A tryptophan just past the end of a strand marked this site on the PPOX class F420-dependent oxidoreductase from Kineococcus. The surface around it included short strands, a largely hydrophobic helical face and loops bearing arginines.

Target sequence: MTTSPSAQDLLAATSYVLLTTFRKDGRAVPTPIWVAPMDGRMVAYTGADSGKVKRIRRDGRVLLAPCTARGKPLGDSVEGRATLLAPEDVPAVRAAVAAKYGLVYRLFAVGQRLAGLVGRGHADDASAALELRVGASGAA

Starting minibinder, 71 residues: DDDEEITRESIVRQLAFFGEAIGRYVIEGGDYDDYDVSVLPSRLRRMYLSDDFSIEAFSRELNRRILRYLQ

Folding the sequences together gives this model.
């Protein structure tokens, strides 16, 4: 007895997701992000002061598509919803991303330290965690 | 060229490039275009500049260079 992977399962497994958020005037802003599966959910973290967090705080409606590292779409966009998780969830979400990306994440983390973040020992405290769900708003 | 001697300094610069470029891009939503690619050896530079840029493939190649340095 097997089930086909859902669109969310496929997106959570892809290397990058093109997350499209919307400005107040309705203009689309696509940005590639790292995503990870966590307890049956799809999660990400990003800068707490980023434009995507500001846009999601106003309007959680998003589009999601698999993409290249450069943000080139590799498949059709699906409708979804992004919600901000509590700040205390950030460490668990970061751990889920680290688990998915493995060596990539480890080299990234070492590289960030080597990039000379002198006097900024709290760079990770400026992160926000997101849950991303596939499905149109109001869909049954 | 990729036959050039791998030094500790080159590995540090390449790791710092990786951390900063990827962090700006996938965490903060910045652009890749601001970074000095001259710190990259030719193979990593071609990968970074490719339309098909793969962070996973780039990091695998970077790790291979680190392991060669440590031998």

All structures here were computed, so every effect on binding is a prediction rather than a measurement.

At the start, the binder's first helix laid L15, A16 and F18 against target L107, F108, L114 and A115, while its I22 and V26 met the tryptophan, W34. The third helix reached target Y16, A69, L103 and V104. Each step was made on, and compared with, the best design so far, called the working design.

The first step, L15F, produced a large predicted loss. In the binder's first helix, leucine had rested against target L107 and L114. Phenylalanine kept those neighbors and added G111, so the contact gained was no guide to the result. The rigid ring may have fitted this helical surface less well than a branched chain.

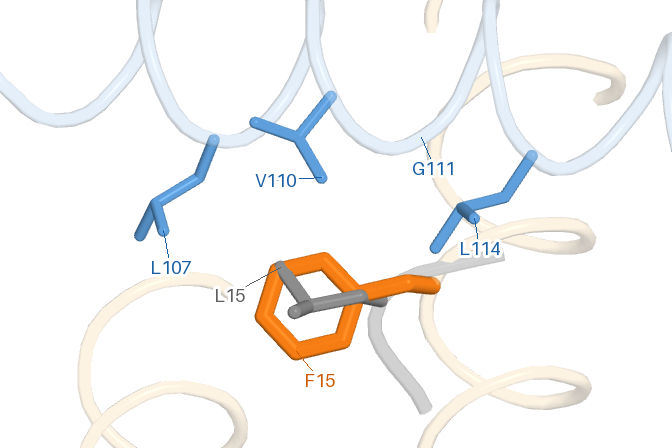
L15F beside target L107, G111 and L114, with the old side chain gray, the new one orange and target residues blue. These views use one predicted model apiece and draw its polar contacts as dashes; the text follows the consensus of the predictions, so the two can differ.

G19A/E28D/Y48P came out far behind in the prediction, and the variant could not be placed reliably on the target. Binder G19 had lain near target F108, G111 and Q112, E28 had grazed K52, and the backbone of Y48 had hydrogen-bonded to R70. Crowding at position 19 or a proline in the second helix could have been responsible, but neither was tested alone.

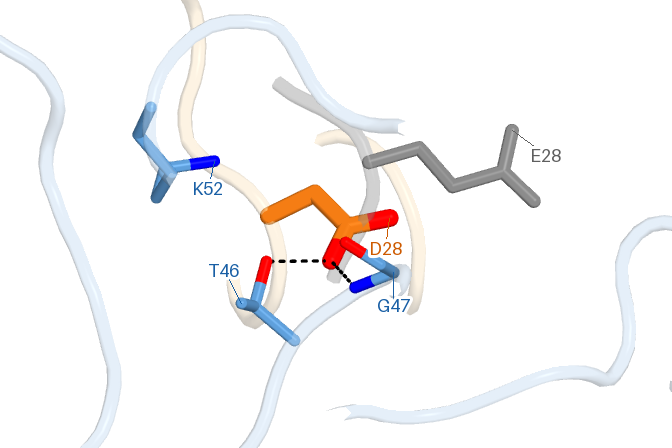
E28D near target T46, G47 and K52.

E28Y brought a predicted gain and entered the working design. Where glutamate had only brushed target K52, tyrosine lay against T46 and G47, and its backbone hydrogen-bonded to K52. A flat ring probably suited this end of the first helix because the target's glycine left a stretch of strand open to cover.

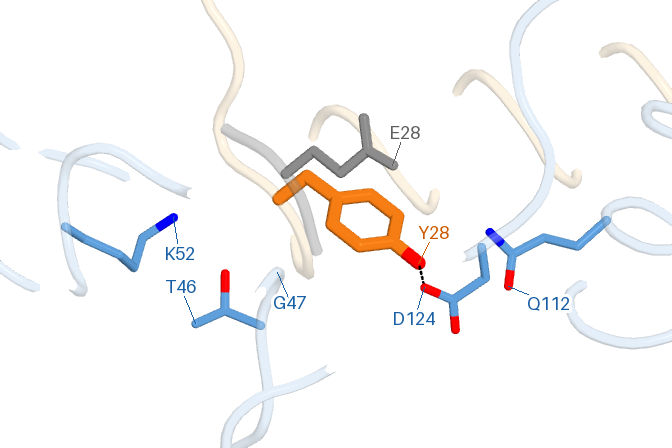
E28Y with target T46, G47, K52 and Q112.

With L15A/Y28Q/V39S, the predicted loss was large. Alanine scarcely reached target G111 and L114, and glutamine traded the ring's packing for a hydrogen bond to target Q112. Loop position 39 made no lasting contact either way. Binder G19 gained a backbone hydrogen bond to Q112, while V26 lost one to the backbone of W34. The new polar contacts apparently could not repay what was lost.

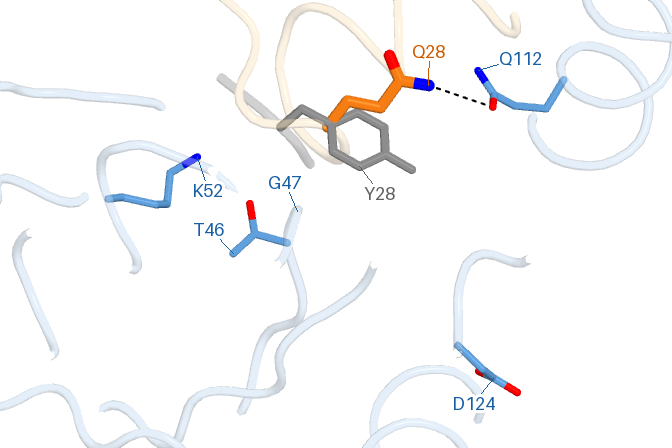
Y28Q among target T46, G47, K52 and Q112.

I27V came out ahead in the prediction and was kept. Valine preserved this first-helix position's contacts with target Y45 and F108 and its backbone hydrogen bond to T46, and it also met W34. Elsewhere, binder E20 formed a salt bridge with target R120. Removing a little bulk may have let the helix settle more comfortably.

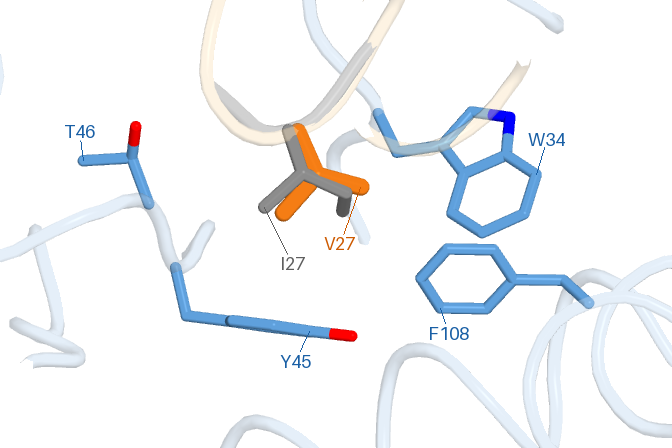
I27V beside target W34, Y45, T46 and F108.

Y28M led to a predicted loss. Methionine still touched target G47 but gave up T46 and the backbone hydrogen bond to K52. Binder V12 also left target L114, and the backbone bond between V26 and W34 disappeared. This suggested that a flexible hydrophobic chain could not replace the broad face of tyrosine.

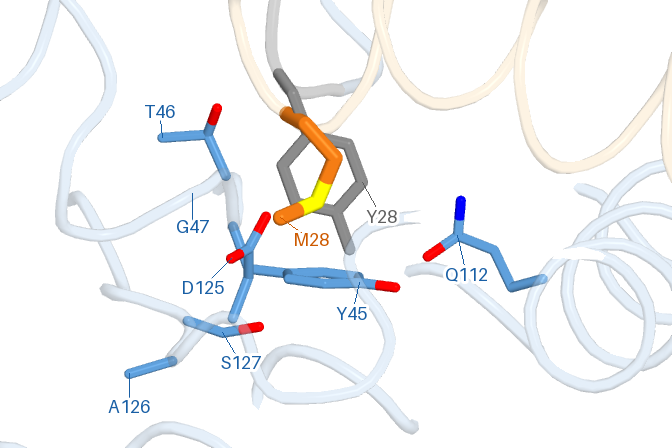
Y28M near target Y45, T46, G47 and Q112.

V26M left the prediction about level, and valine stayed. Both side chains reached from the first helix to target Y16, I33 and W34, with the backbone bond to W34 intact. Methionine and neighboring Y25 added contact with target P32, while binder V12 lost L114. The position seemed to have room for a longer chain without rewarding it.

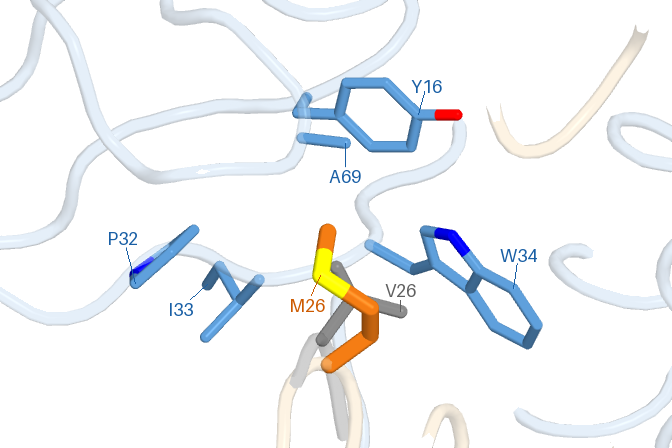
V26M with target Y16, P32, I33 and W34.

F18D fell far behind in the prediction, leaving no dependable model of the complex. Phenylalanine had extended from the first helix onto target L107 and F108. Aspartate likely removed that hydrophobic cover and brought a charge to a surface with little to compensate it for shedding water.

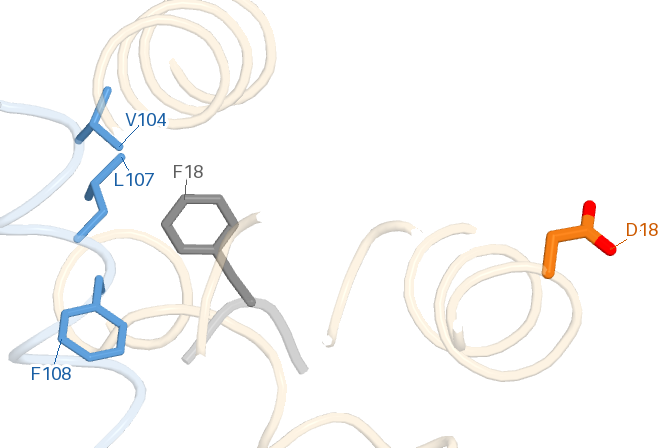
F18D laid onto the earlier design's pose, beside target V104, L107 and F108.

S50D made no appreciable difference to the prediction and was not adopted. In this binder loop, serine and aspartate alike only skimmed target R70. An opposite charge nearby was not enough to produce a salt bridge.

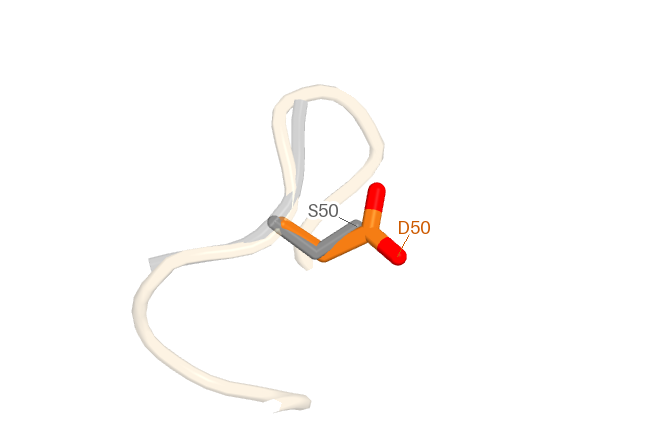
S50D, with no target residue close enough to be drawn.

E20D/Y25V/S54D yielded a predicted gain, and all three substitutions were carried forward. In the first helix, D20 kept the salt bridge with target R120 and added a hydrogen bond to the backbone of G121. Position 25 exchanged target R70 for P32, while binder loop residue Y32 settled against A69 and R70 and hydrogen-bonded to the A69 backbone. Loop position 54 had no stable contact before or after. Against this, binder V27 lost target F108, and Y28 lost its backbone bond to K52. The shorter acid may have fitted the R120 loop better, but no single substitution could be credited.

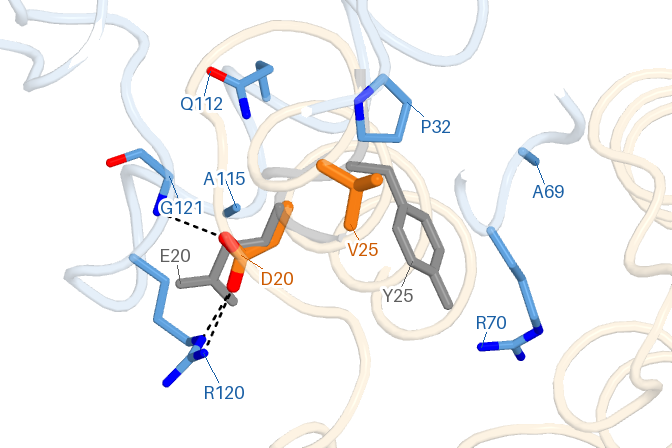
E20D and Y25V with target P32, A69, R70, R120 and G121.

After G29S the prediction was essentially unchanged, so glycine remained. Either residue, in the loop following the first helix, made only glancing contact with target T31 and K52. The added hydroxyl apparently found no useful partner.

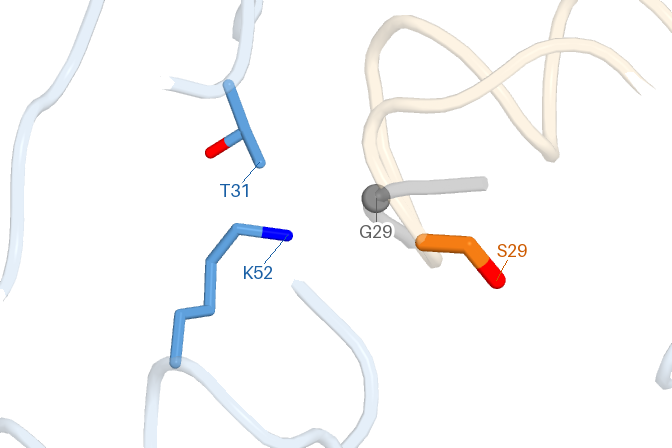
G29S near target T31 and K52.

Y48E caused a large predicted loss. From the second helix, glutamate kept the backbone hydrogen bond to target R70 and even added a salt bridge, and binder L62 gained contact with L107. Along the first helix, however, V12 lost target L114, and G19 and D20 lost their hydrogen bonds to Q112 and G121. The tyrosine may have supported the binder's fold or orientation in a way that a charge pair could not.

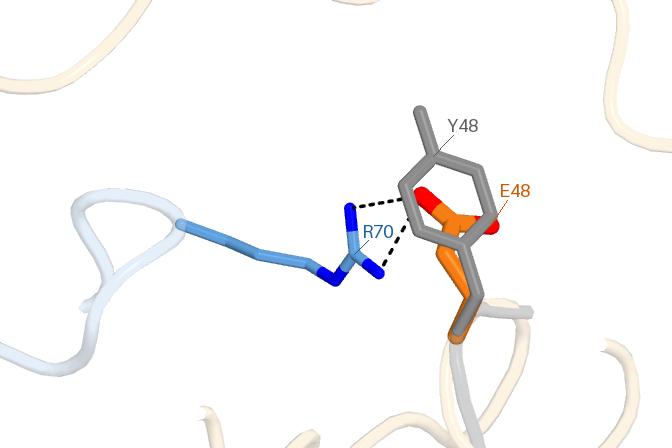
Y48E beside target R70.

Y35M finished about even with the working design in the prediction and was set aside. This loop tyrosine had just grazed target R120, and methionine made no persistent contact. Binder V26 picked up target I33, while D20 lost its bond to G121 and Y32 its packing against A69, shifts that seemed to matter little overall.

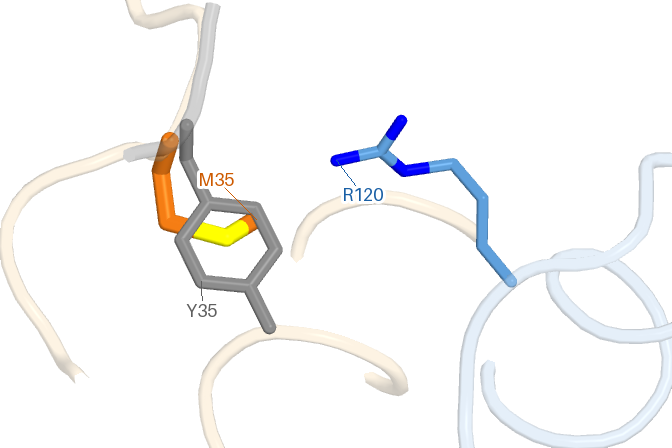
Y35M near target R120.

D20Q/R24E/Y28L, all in the first helix, came out far behind in the prediction. Glutamine touched target A115 but surrendered the R120 salt bridge and the G121 hydrogen bond. E24 removed a positive charge from beside R120 without finding a partner. Leucine kept target G47 and regained the backbone bond to K52, but lost T46 and H122. Binder V26 and V27 made new contacts, although V26 lost target Y16 and its backbone bond to W34. Giving up the acid and the ring together plausibly outweighed any relief from repulsion.

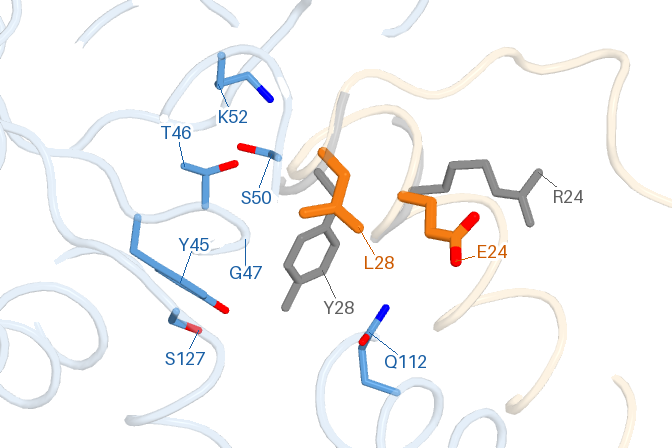
Y28L and R24E with target Y45, T46, G47, K52 and Q112.

A large predicted loss followed L15M/A16D/Y32R, for which no convincing bound arrangement emerged. Binder L15 and A16 had covered target L107, L114 and A115, and Y32 had lain against A69 and R70. An acid facing a hydrophobic patch and an arginine facing another arginine were both plausible liabilities, though their effects could not be separated from that of methionine.

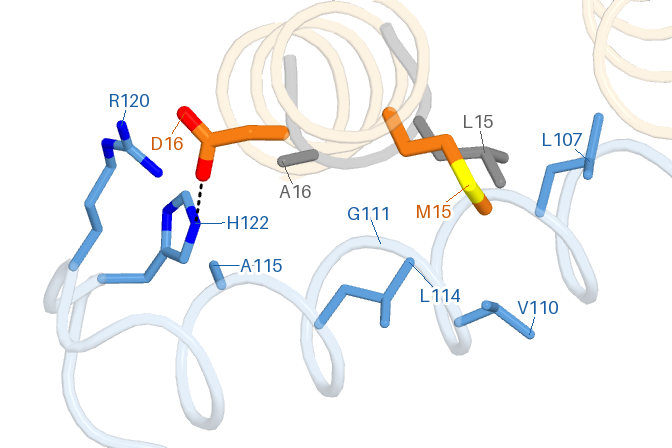
L15M and A16D near target L107, G111, L114 and A115.

L15G put the design far behind in the prediction. Leucine's packing against target L107 and L114 dwindled to faint contact with G111 and L114. Binder V27 regained target F108, but V12 lost L114 and D20 lost its bond to G121. Glycine probably left a gap and loosened the helix. Taken with L15F, this pointed to a need for leucine's particular size and shape.

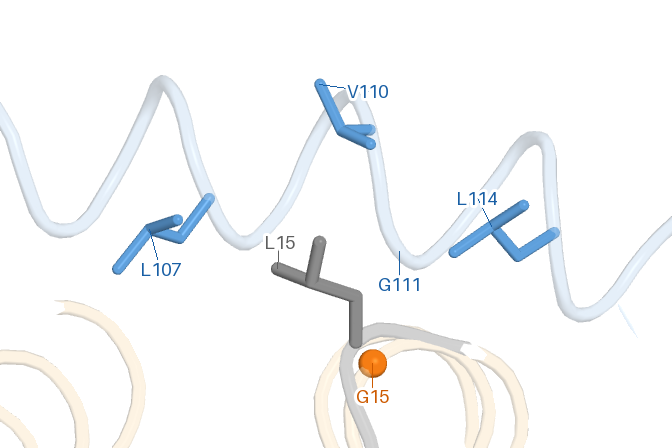
L15G beside target L107, V110, G111 and L114.

The best design overall carried E20D/Y25V/I27V/E28Y/S54D. It came out far ahead of the start in the prediction, with a confidently modeled interface.

Final sequence: DDDEEITRESIVRQLAFFGDAIGRVVVYGGDYDDYDVSVLPSRLRRMYLSDDFDIEAFSRELNRRILRYLQ

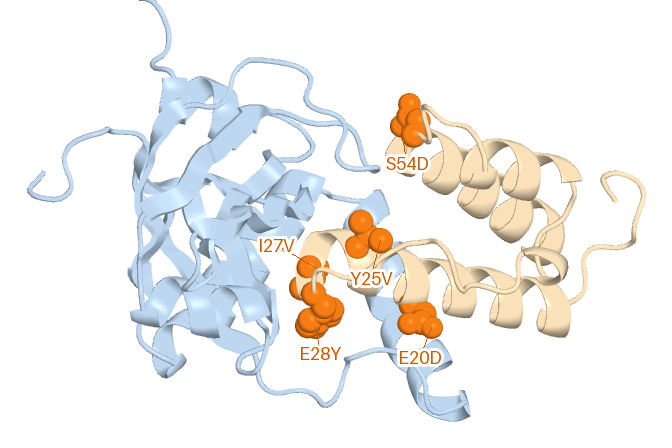
The final complex, with the target pale blue, the binder pale orange and side chains that differ from the start as orange spheres.

The predictions favored a binder whose first helix carried most of the interface. Against the target's hydrophobic helical face, that meant leucine at 15 and phenylalanine at 18, accompanied by V12 and the small A16 and G19. Around target W34, it meant aliphatic side chains: isoleucine at 22, valine or methionine at 26, and valine rather than isoleucine at 27. Tyrosine was preferred at 28, over target T46 and G47. The best design also paired an acid at 20 with target R120, set valine at 25 against P32, and kept tyrosines at 32 and 48 by R70.

The predictions argued against a ring or a glycine at 15, an acid at 18 or 48, and removal of the ring at 28. Charges at 16 and 32 and added bulk at 19 were suspect only as parts of combined steps. Substitutions at loop positions 29, 35 and 50 changed little, and an extra contact or salt bridge was no assurance of a predicted gain.